Target, an EPS-associated MarR family transcriptional regulator from bacteria: MSSLYEESHLKVLRLLESNPQLSQRELAEALGVSVGKVNYCLNALIDKGLVKIQNFRNNKNKRVYAYLLTPKGIAEKAEMTVQFLQRKMVEYELLREEIERLRLEIDDPNTIIENN

Starting design, a 69-residue minibinder: SEDEAEVMDDLEDVFVEVVEARRRGELPGSEYGRMMLAIKETAKGADDYDAKYAELFDLALARLRAAKQ

Predicted starting complex, target first:
């Protein structure tokens, strides 16, 4: 079974790669999860050295933060993407087989196809 | 309220404070920062600590927003 942990980390890394200035509240909204879940994921990614915080001041002297992927984070994202794709390809094939069984049931309600 | 909105806008500042303080081996200076550190330590004792962390954080945040009313 894939870990919910790995999928959450990949989703955060993907969002940050495209949108490094997203706040924790904005990340939570985009992912459909609580702020606490995002806070946990972000802490874990920073502790692993996959994400770093960059801060600076804008022209109004207000602090602005970005969550940037490190080189290790970019490499880890690539590996996680391959693994995620492989799982999705298996799920696609299983779904394709289920659809075919349903089509046969519609054509002949007496047909029963064993799922091995 | 203005006070509730200001607290929510500061979440990023508090998070950055906590991360920077940990790198220096220091305790965070703010009540929110110390609360975040305590939640992390408490969750480490749970069977499913990533779920426990998120639960405690959301509860603490909800309680603090309610107290500002």
């Amino acid at each position: 079974m894939s870990s919910l942990y790995e999928e959450s980390h990949l989703k955060v890394l993907r969002l940050l790669e495209s949108n490094p200035q997203l706040s924790q509240r904005e990340l939570a909204e985009a992912l459909g999860v609580s702020v606490g879940k995002v806070n946990y994921c972000l802490n874990a990614l920073i502790d692993k050295g996959l994400v770093k915080i960059q801060n600076f001041r804008n022209n109004k002297n207000k602090r602005v933060y970005a969550y940037l992927l490190t080189p290790k984070g970019i490499a880890e994202k690539a590996e996680m993407t391959v693994q995620f794709l492989q799982r999705k390809m298996v799920e696609y094939e299983l779904l394709r087989e289920e659809i075919e069984r349903l089509r046969l049931e519609i054509d002949d309600p007496n047909t029963i196809i064993e799922n091995n | 309220s203005e006070d509730e909105a200001e607290v929510m806008d500061d979440l990023e500042d508090v998070f950055v404070e906590v991360v920077e303080a940990r790198r220096r081996g220091e305790l965070p200076g703010s009540e929110y920062g110390r609360m975040m550190l305590a939640i992390k330590e408490t969750a480490k004792g749970a069977d499913d600590y990533d779920a426990k962390y998120a639960e405690l954080f959301d509860l603490a945040l909800a309680r603090l927003r309610a107290a500002k009313q």

The site has two parts. Binder helix 1 sets F15, V16 and V19 against a largely nonpolar surface formed by target L42, I46, I53, Y65 and Y67, while binder E12 and D13 add hydrogen bonds. Binder helix 3 lies along the target's stretch from S34 to N43. All structures and binding effects described here are computed, not measured.

Round 1. How does D13V+E20A+Y53W compare with the starting design?

Prediction: It ranks far lower, with no reliable placement on the target. Binder D13 had hydrogen-bonded to target Y65, and binder Y53 to target N39 and N43, whereas binder E20 had no lasting contact. Losing the carboxylate at 13 or the hydroxyl at 53 could each be responsible.

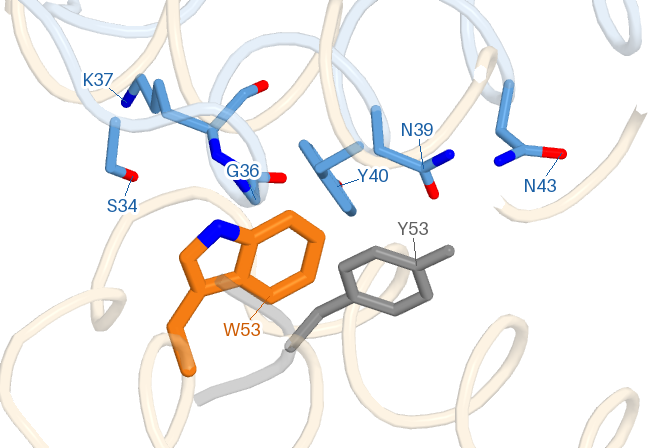
Y53W overlaid on the earlier pose near target N39, Y40 and N43, with the old side chain gray, the new one orange and target residues blue. Throughout, dashed lines are the polar contacts of just the one model drawn; the text follows the consensus of the predictions, so the two can differ.

Round 2. What does A54I, in helix 3, do?

Prediction: It is expected to hurt badly. The binder's alanine fits against target G36 and K37, and with isoleucine no dependable complex emerges. Glycine lets a neighboring helix approach closely, so there is probably too little room for a branched side chain.

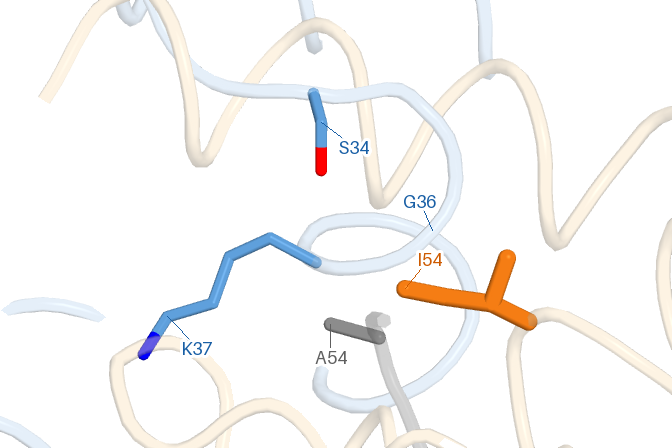
A54I overlaid on the earlier pose beside target S34, G36 and K37.

Round 3. How does D9T+Y53Q fare?

Prediction: The pair is predicted to be strongly deleterious, leaving the binder's position uncertain. Binder D9 had no consistent partner, so suspicion falls on Y53Q, though it is not isolated. Glutamine can hydrogen-bond, but lacks the ring that rested on target N39 and Y40.

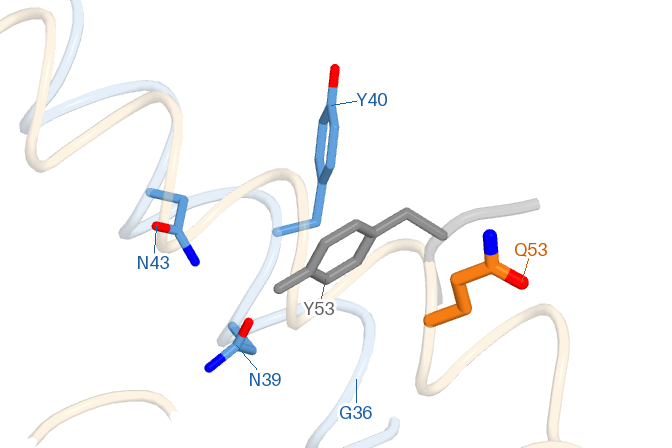
Y53Q on the earlier pose, with target N39, Y40 and N43.

Round 4. What follows from D13E+R22Y, both in helix 1?

Prediction: The design ranks far lower and has no clear docking arrangement. Glutamate lengthens the side chain that bonded to target Y65, and tyrosine removes the charge that paired with target D47. Either altered reach or the missing salt bridge could explain this.

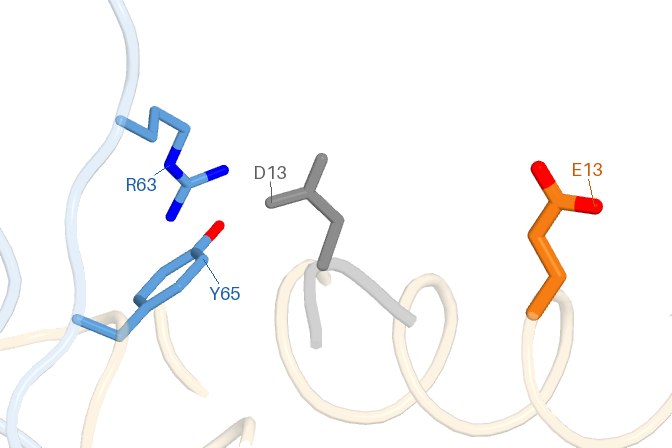
D13E on the earlier pose, near target R63 and Y65.

Round 5. And R22Y+F57T+D58V?

Prediction: These mutations are predicted to impair binding severely, and the interface becomes ill-defined. Besides the bridge to target D47, they remove the ring covering target V35, G36 and N39 and the carboxylate bonded to target S34 and the G36 backbone. Their individual costs cannot be separated.

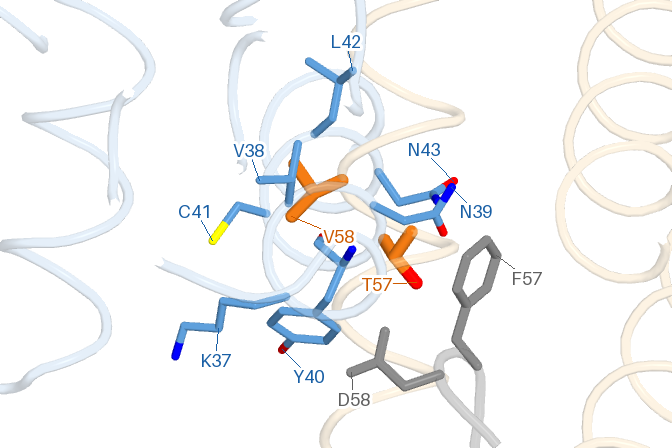
F57T+D58V superimposed on the earlier pose, alongside target K37 through N43.

Round 6. What is the effect of D50E, in helix 3?

Prediction: It ranks far higher and becomes the current lead. Aspartate touched only target Y40; glutamate keeps that contact, lies against target K37 and forms a salt bridge with it. The extra methylene probably brings the charge within reach. Elsewhere, binder L11 now meets target Q24, and binder R22 hydrogen-bonds to target N43.

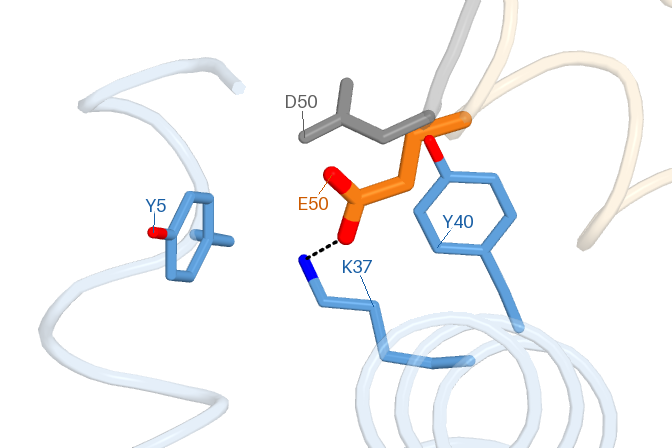
D50E with target Y5, K37 and Y40.

Round 7. How does the current lead respond to A5I, early in helix 1?

Prediction: The mutation is predicted to be neutral and is not kept. Neither side chain steadily touches the target, so the added nonpolar surface apparently goes unused.

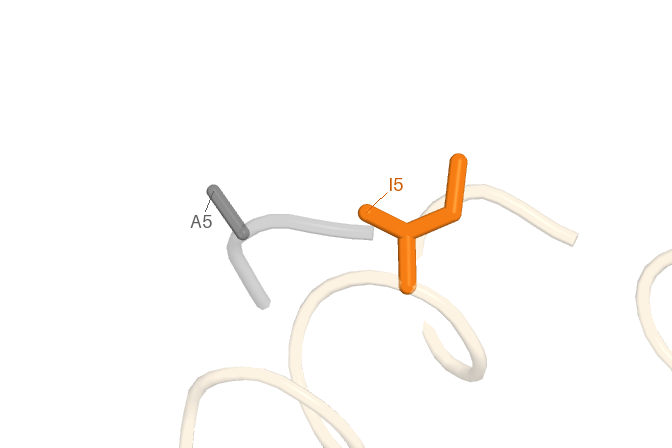
A5I with the old binder laid onto the new pose and no target residue close enough to draw.

Round 8. What about F57H, in helix 3?

Prediction: A large loss in binding is expected. Phenylalanine covered target V35, G36 and N39, whereas the histidine variant cannot be placed with confidence. A smaller, more polar ring may be a poor match for the valine and glycine surface.

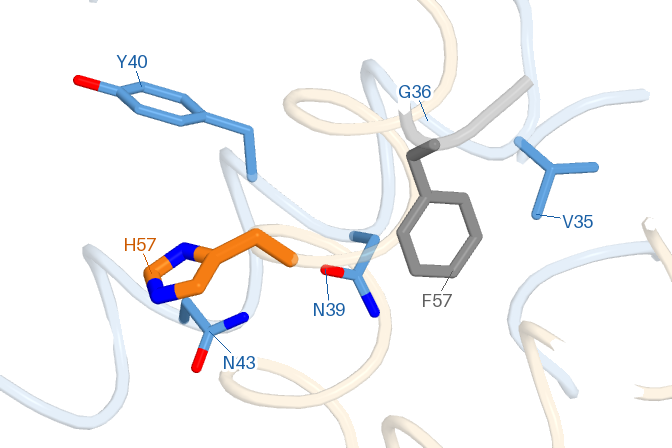
F57H on the earlier pose, facing target V35, G36 and N39.

Round 9. Where does Y49W, also in helix 3, rank?

Prediction: It ranks far lower than the current lead. Binder Y49 leaned on target Y40, and with tryptophan no convincing arrangement appears. The larger ring may not fit, although the contact alone does not explain so steep a fall.

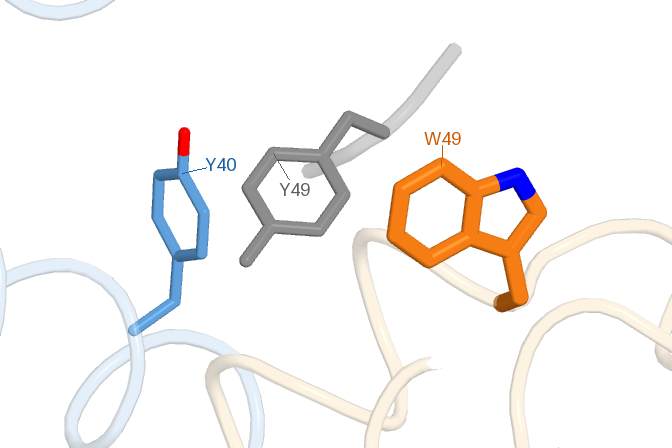
Y49W overlaid on the earlier pose next to target Y40.

Round 10. What happens with E50T?

Prediction: It is predicted to be highly deleterious, and the binder's placement is unresolved. Short, uncharged threonine cannot reproduce glutamate's salt bridge with target K37 and may fit less well against target Y40. Reach and charge both seem to matter in this lead.

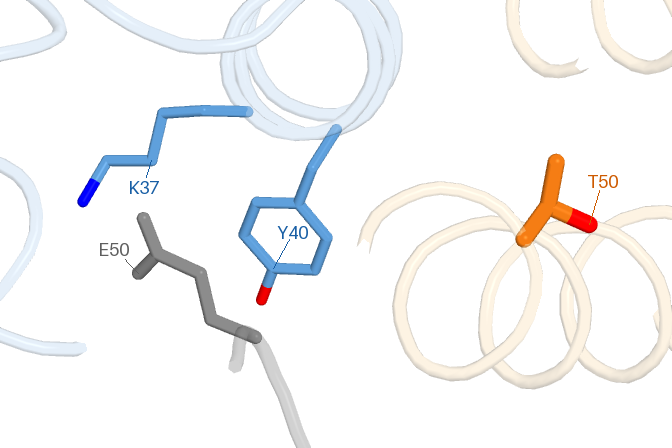
E50T on the earlier pose, with target K37 and Y40.

Round 11. How does M8D+A54S compare?

Prediction: It ranks about level with the current lead and is set aside. Binder D8 keeps methionine's contact with target R25 and adds a salt bridge. Serine sits against target G36 as alanine did, consistent with a need for small size there. The hydrogen bond from binder R22 to target N43 disappears, so gains and losses may cancel.

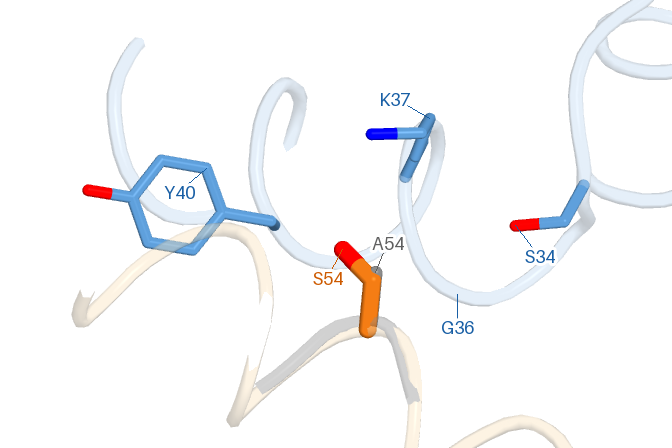
A54S among target S34, G36, K37 and Y40.

Round 12. What does D13L+E50L do?

Prediction: The pair is expected to hurt greatly, and yields no trustworthy complex. Leucine can supply neither the hydrogen bond to target Y65 nor the salt bridge to target K37. Nonpolar bulk appears a poor substitute at one or both positions.

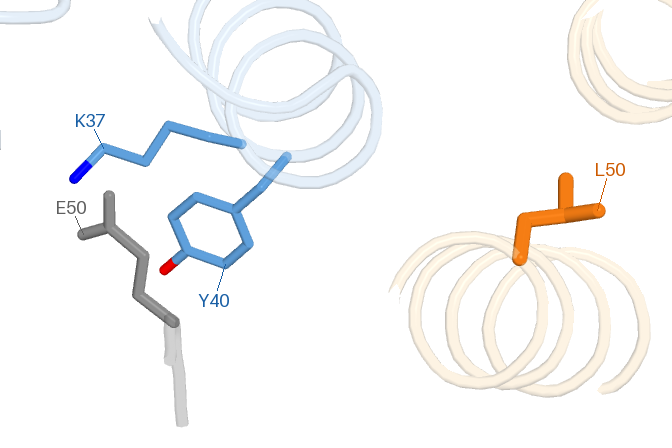
E50L superimposed on the earlier pose by target K37 and Y40.

Round 13. And V19I+E50G?

Prediction: This variant ranks far lower, with its position in doubt. Isoleucine enlarges a side chain nestled against target I46 and I53, while glycine deletes the one serving target K37 and Y40. Round 10 makes the lost glutamate a plausible cause; V19I alone remains untested.

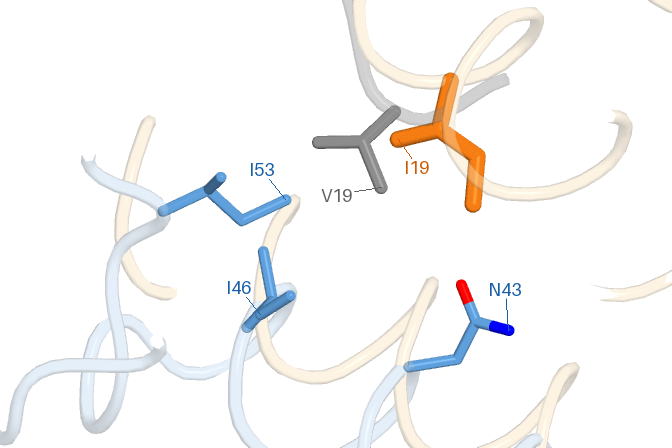
V19I on the earlier pose, near target N43, I46 and I53.

Round 14. What comes of M8D+D10L, both in helix 1?

Prediction: The pair is predicted to improve binding greatly, and both mutations join the current lead. Binder D8 again adds a salt bridge to target R25, while position 10 has no regular target contact before or after. Binder E50 gives up target K37, bridge included, and picks up target Y5; binder E12 stops resting against target Y67.

These contacts do not readily explain the gain. Since M8D+A54S was neutral, either leucine helps indirectly, perhaps by stabilizing the helix, or A54S masked a benefit of M8D.

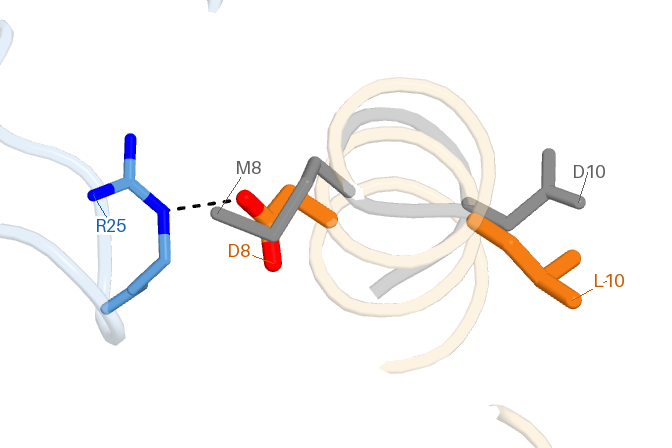
M8D+D10L with target R25.

Round 15. How does A5I+A46P+E50D fare?

Prediction: It ranks higher and takes over as the current lead. The binder shifts, and previously idle positions engage: I5 meets target R25, and P46, in helix 3, meets target Y40. Binder D50 leaves target Y5 and Y40 to lie against G36 and K37, with a hydrogen bond to S34 and a salt bridge to K37. Binder K40 gains a bridge to target D47, and binder F15 trades target Y67 for N39. Lost are a bridge from binder D9 to target K62 and a bond from binder E12 to the target Q24 side chain.

Relative to the starting design, helix 3 sits about a turn along: binder Y49 holds the original contacts of Y53, and Y53 those of F57. This may be why aspartate, earlier inferior to glutamate at 50, now fits. No single mutation can take the credit.

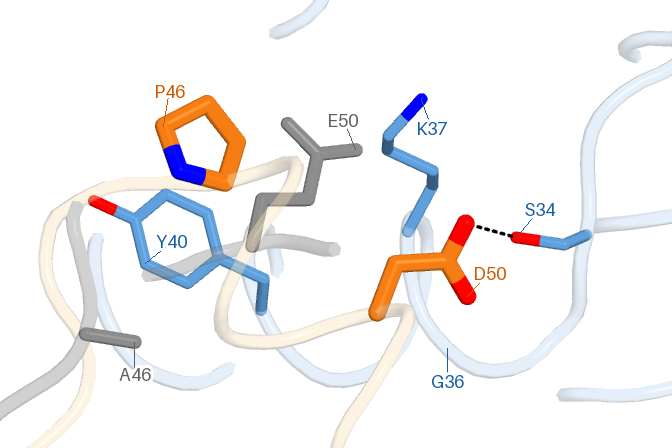
A46P+E50D near target S34, G36, K37 and Y40, with the old binder laid onto the new pose.

Round 16. What is the effect of P46D?

Prediction: It is predicted to impair binding sharply, leaving no well-defined complex. Proline's ring lay against target Y40, a common pairing with aromatic faces. Aspartate probably offers poorer packing, and it also frees a constrained backbone.

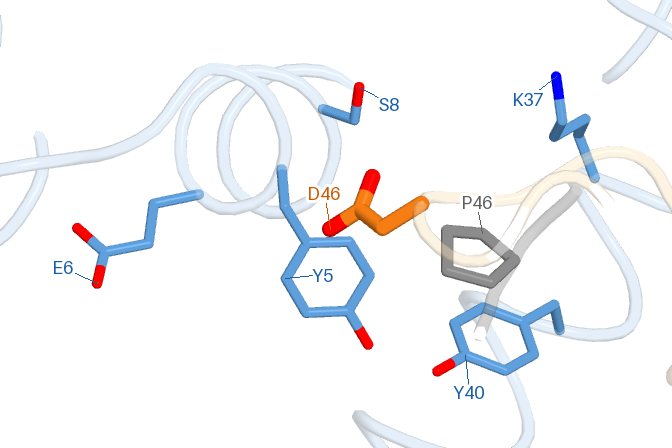
P46D on the earlier pose, with target Y5, E6, K37 and Y40.

Round 17. What about I5E?

Prediction: Little change is expected, and the current lead keeps isoleucine. Glutamate still lies against target R25 and adds a backbone hydrogen bond with it, but no salt bridge appears. This position seems tolerant of quite different side chains.

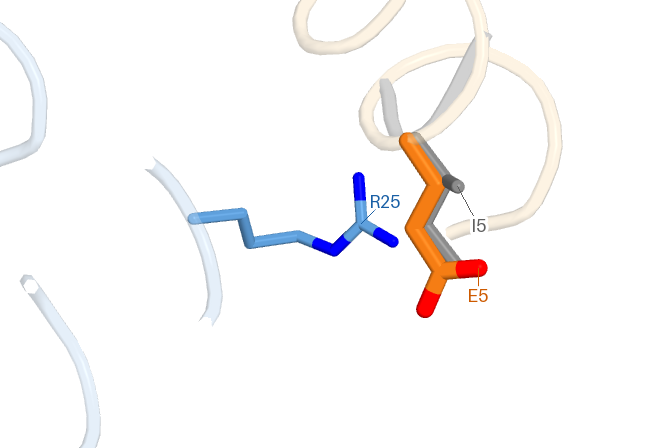
I5E beside target R25.

Round 18. Where does E12R+Y53R rank?

Prediction: It ranks far lower. Binder E12 had touched target S23, Q24 and Y65 and hydrogen-bonded to Y67 and the Q24 backbone, while binder Y53 covered target V35, G36 and N39. Neither arginine finds a lasting partner. The binder moves, separating its I5 from target R25 and its F15 from target I53. A long cation seems unsuited to at least one of these spots.

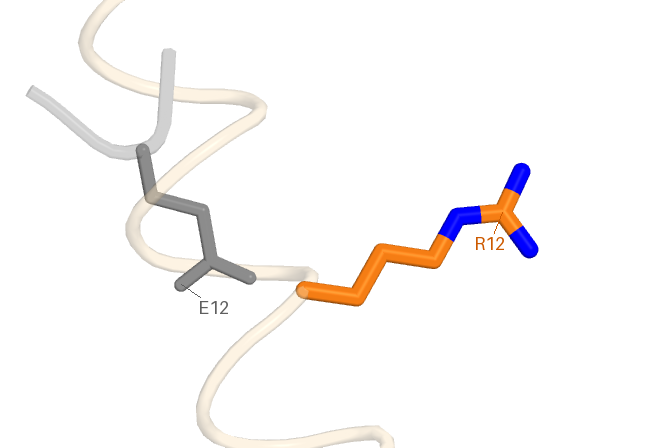
E12R with the old binder laid onto the new pose and no target residue near enough to show.

Round 19. What does E12A+V19E+Y49R do?

Prediction: The combination is predicted to be severely deleterious, and no credible docking remains. Alanine strips away the hydrogen bonds of binder E12, glutamate puts charge where valine met target I46 and I53, and arginine replaces the tyrosine bonded to target N39 and N43. Any of these could contribute.

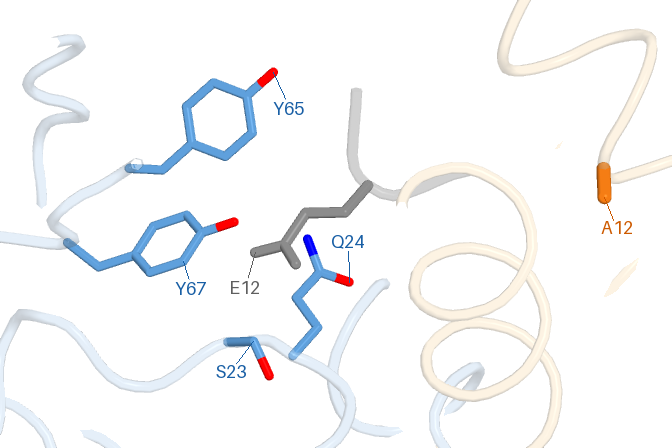
E12A on the earlier pose, amid target S23, Q24, Y65 and Y67.

The best design is that of round 15, which ranks far higher than the start and has a confidently predicted interface. With position 50 back to aspartate, its net mutations are A5I+M8D+D10L+A46P.

Final design: SEDEIEVDDLLEDVFVEVVEARRRGELPGSEYGRMMLAIKETAKGPDDYDAKYAELFDLALARLRAAKQ

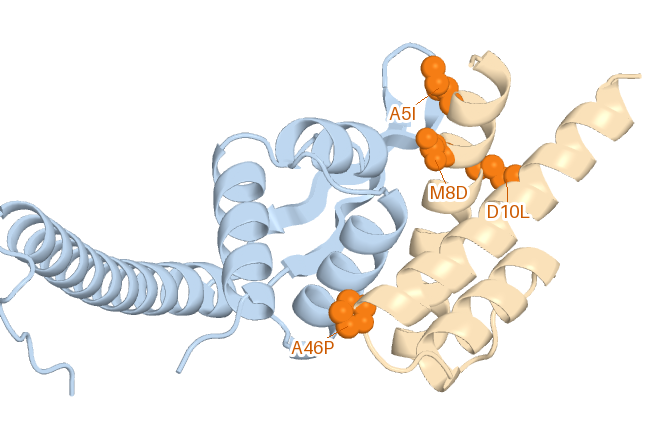
The whole final complex, with the target pale blue, the binder pale orange and the side chains of A5I+M8D+D10L+A46P as orange spheres.

For this target, the predictions favor a nonpolar center on binder helix 1, with F15, V16 and V19 covering the surface around target I46 and I53. Beside it, acidic binder E12 and D13 accept hydrogen bonds from the target's Q24 backbone, Y67 and Y65, though these positions were only mutated alongside others. At the edges, binder I5 and D8 meet target R25, with position 5 fairly permissive, and positive binder K40 pairs with target D47.

On binder helix 3, the favored arrangement has proline at 46 against target Y40, acids at 47 and 50 for target K37, tyrosine at 49 bonding to target N39 and N43, and an aromatic ring at 53 over target V35 and G36. Because this helix can sit in more than one register, the best side-chain length depends on the pose. The predictions argue against crowding the close approach to target G36, swapping the interface rings for charged or differently sized groups, and removing the acid near target K37 and Y40.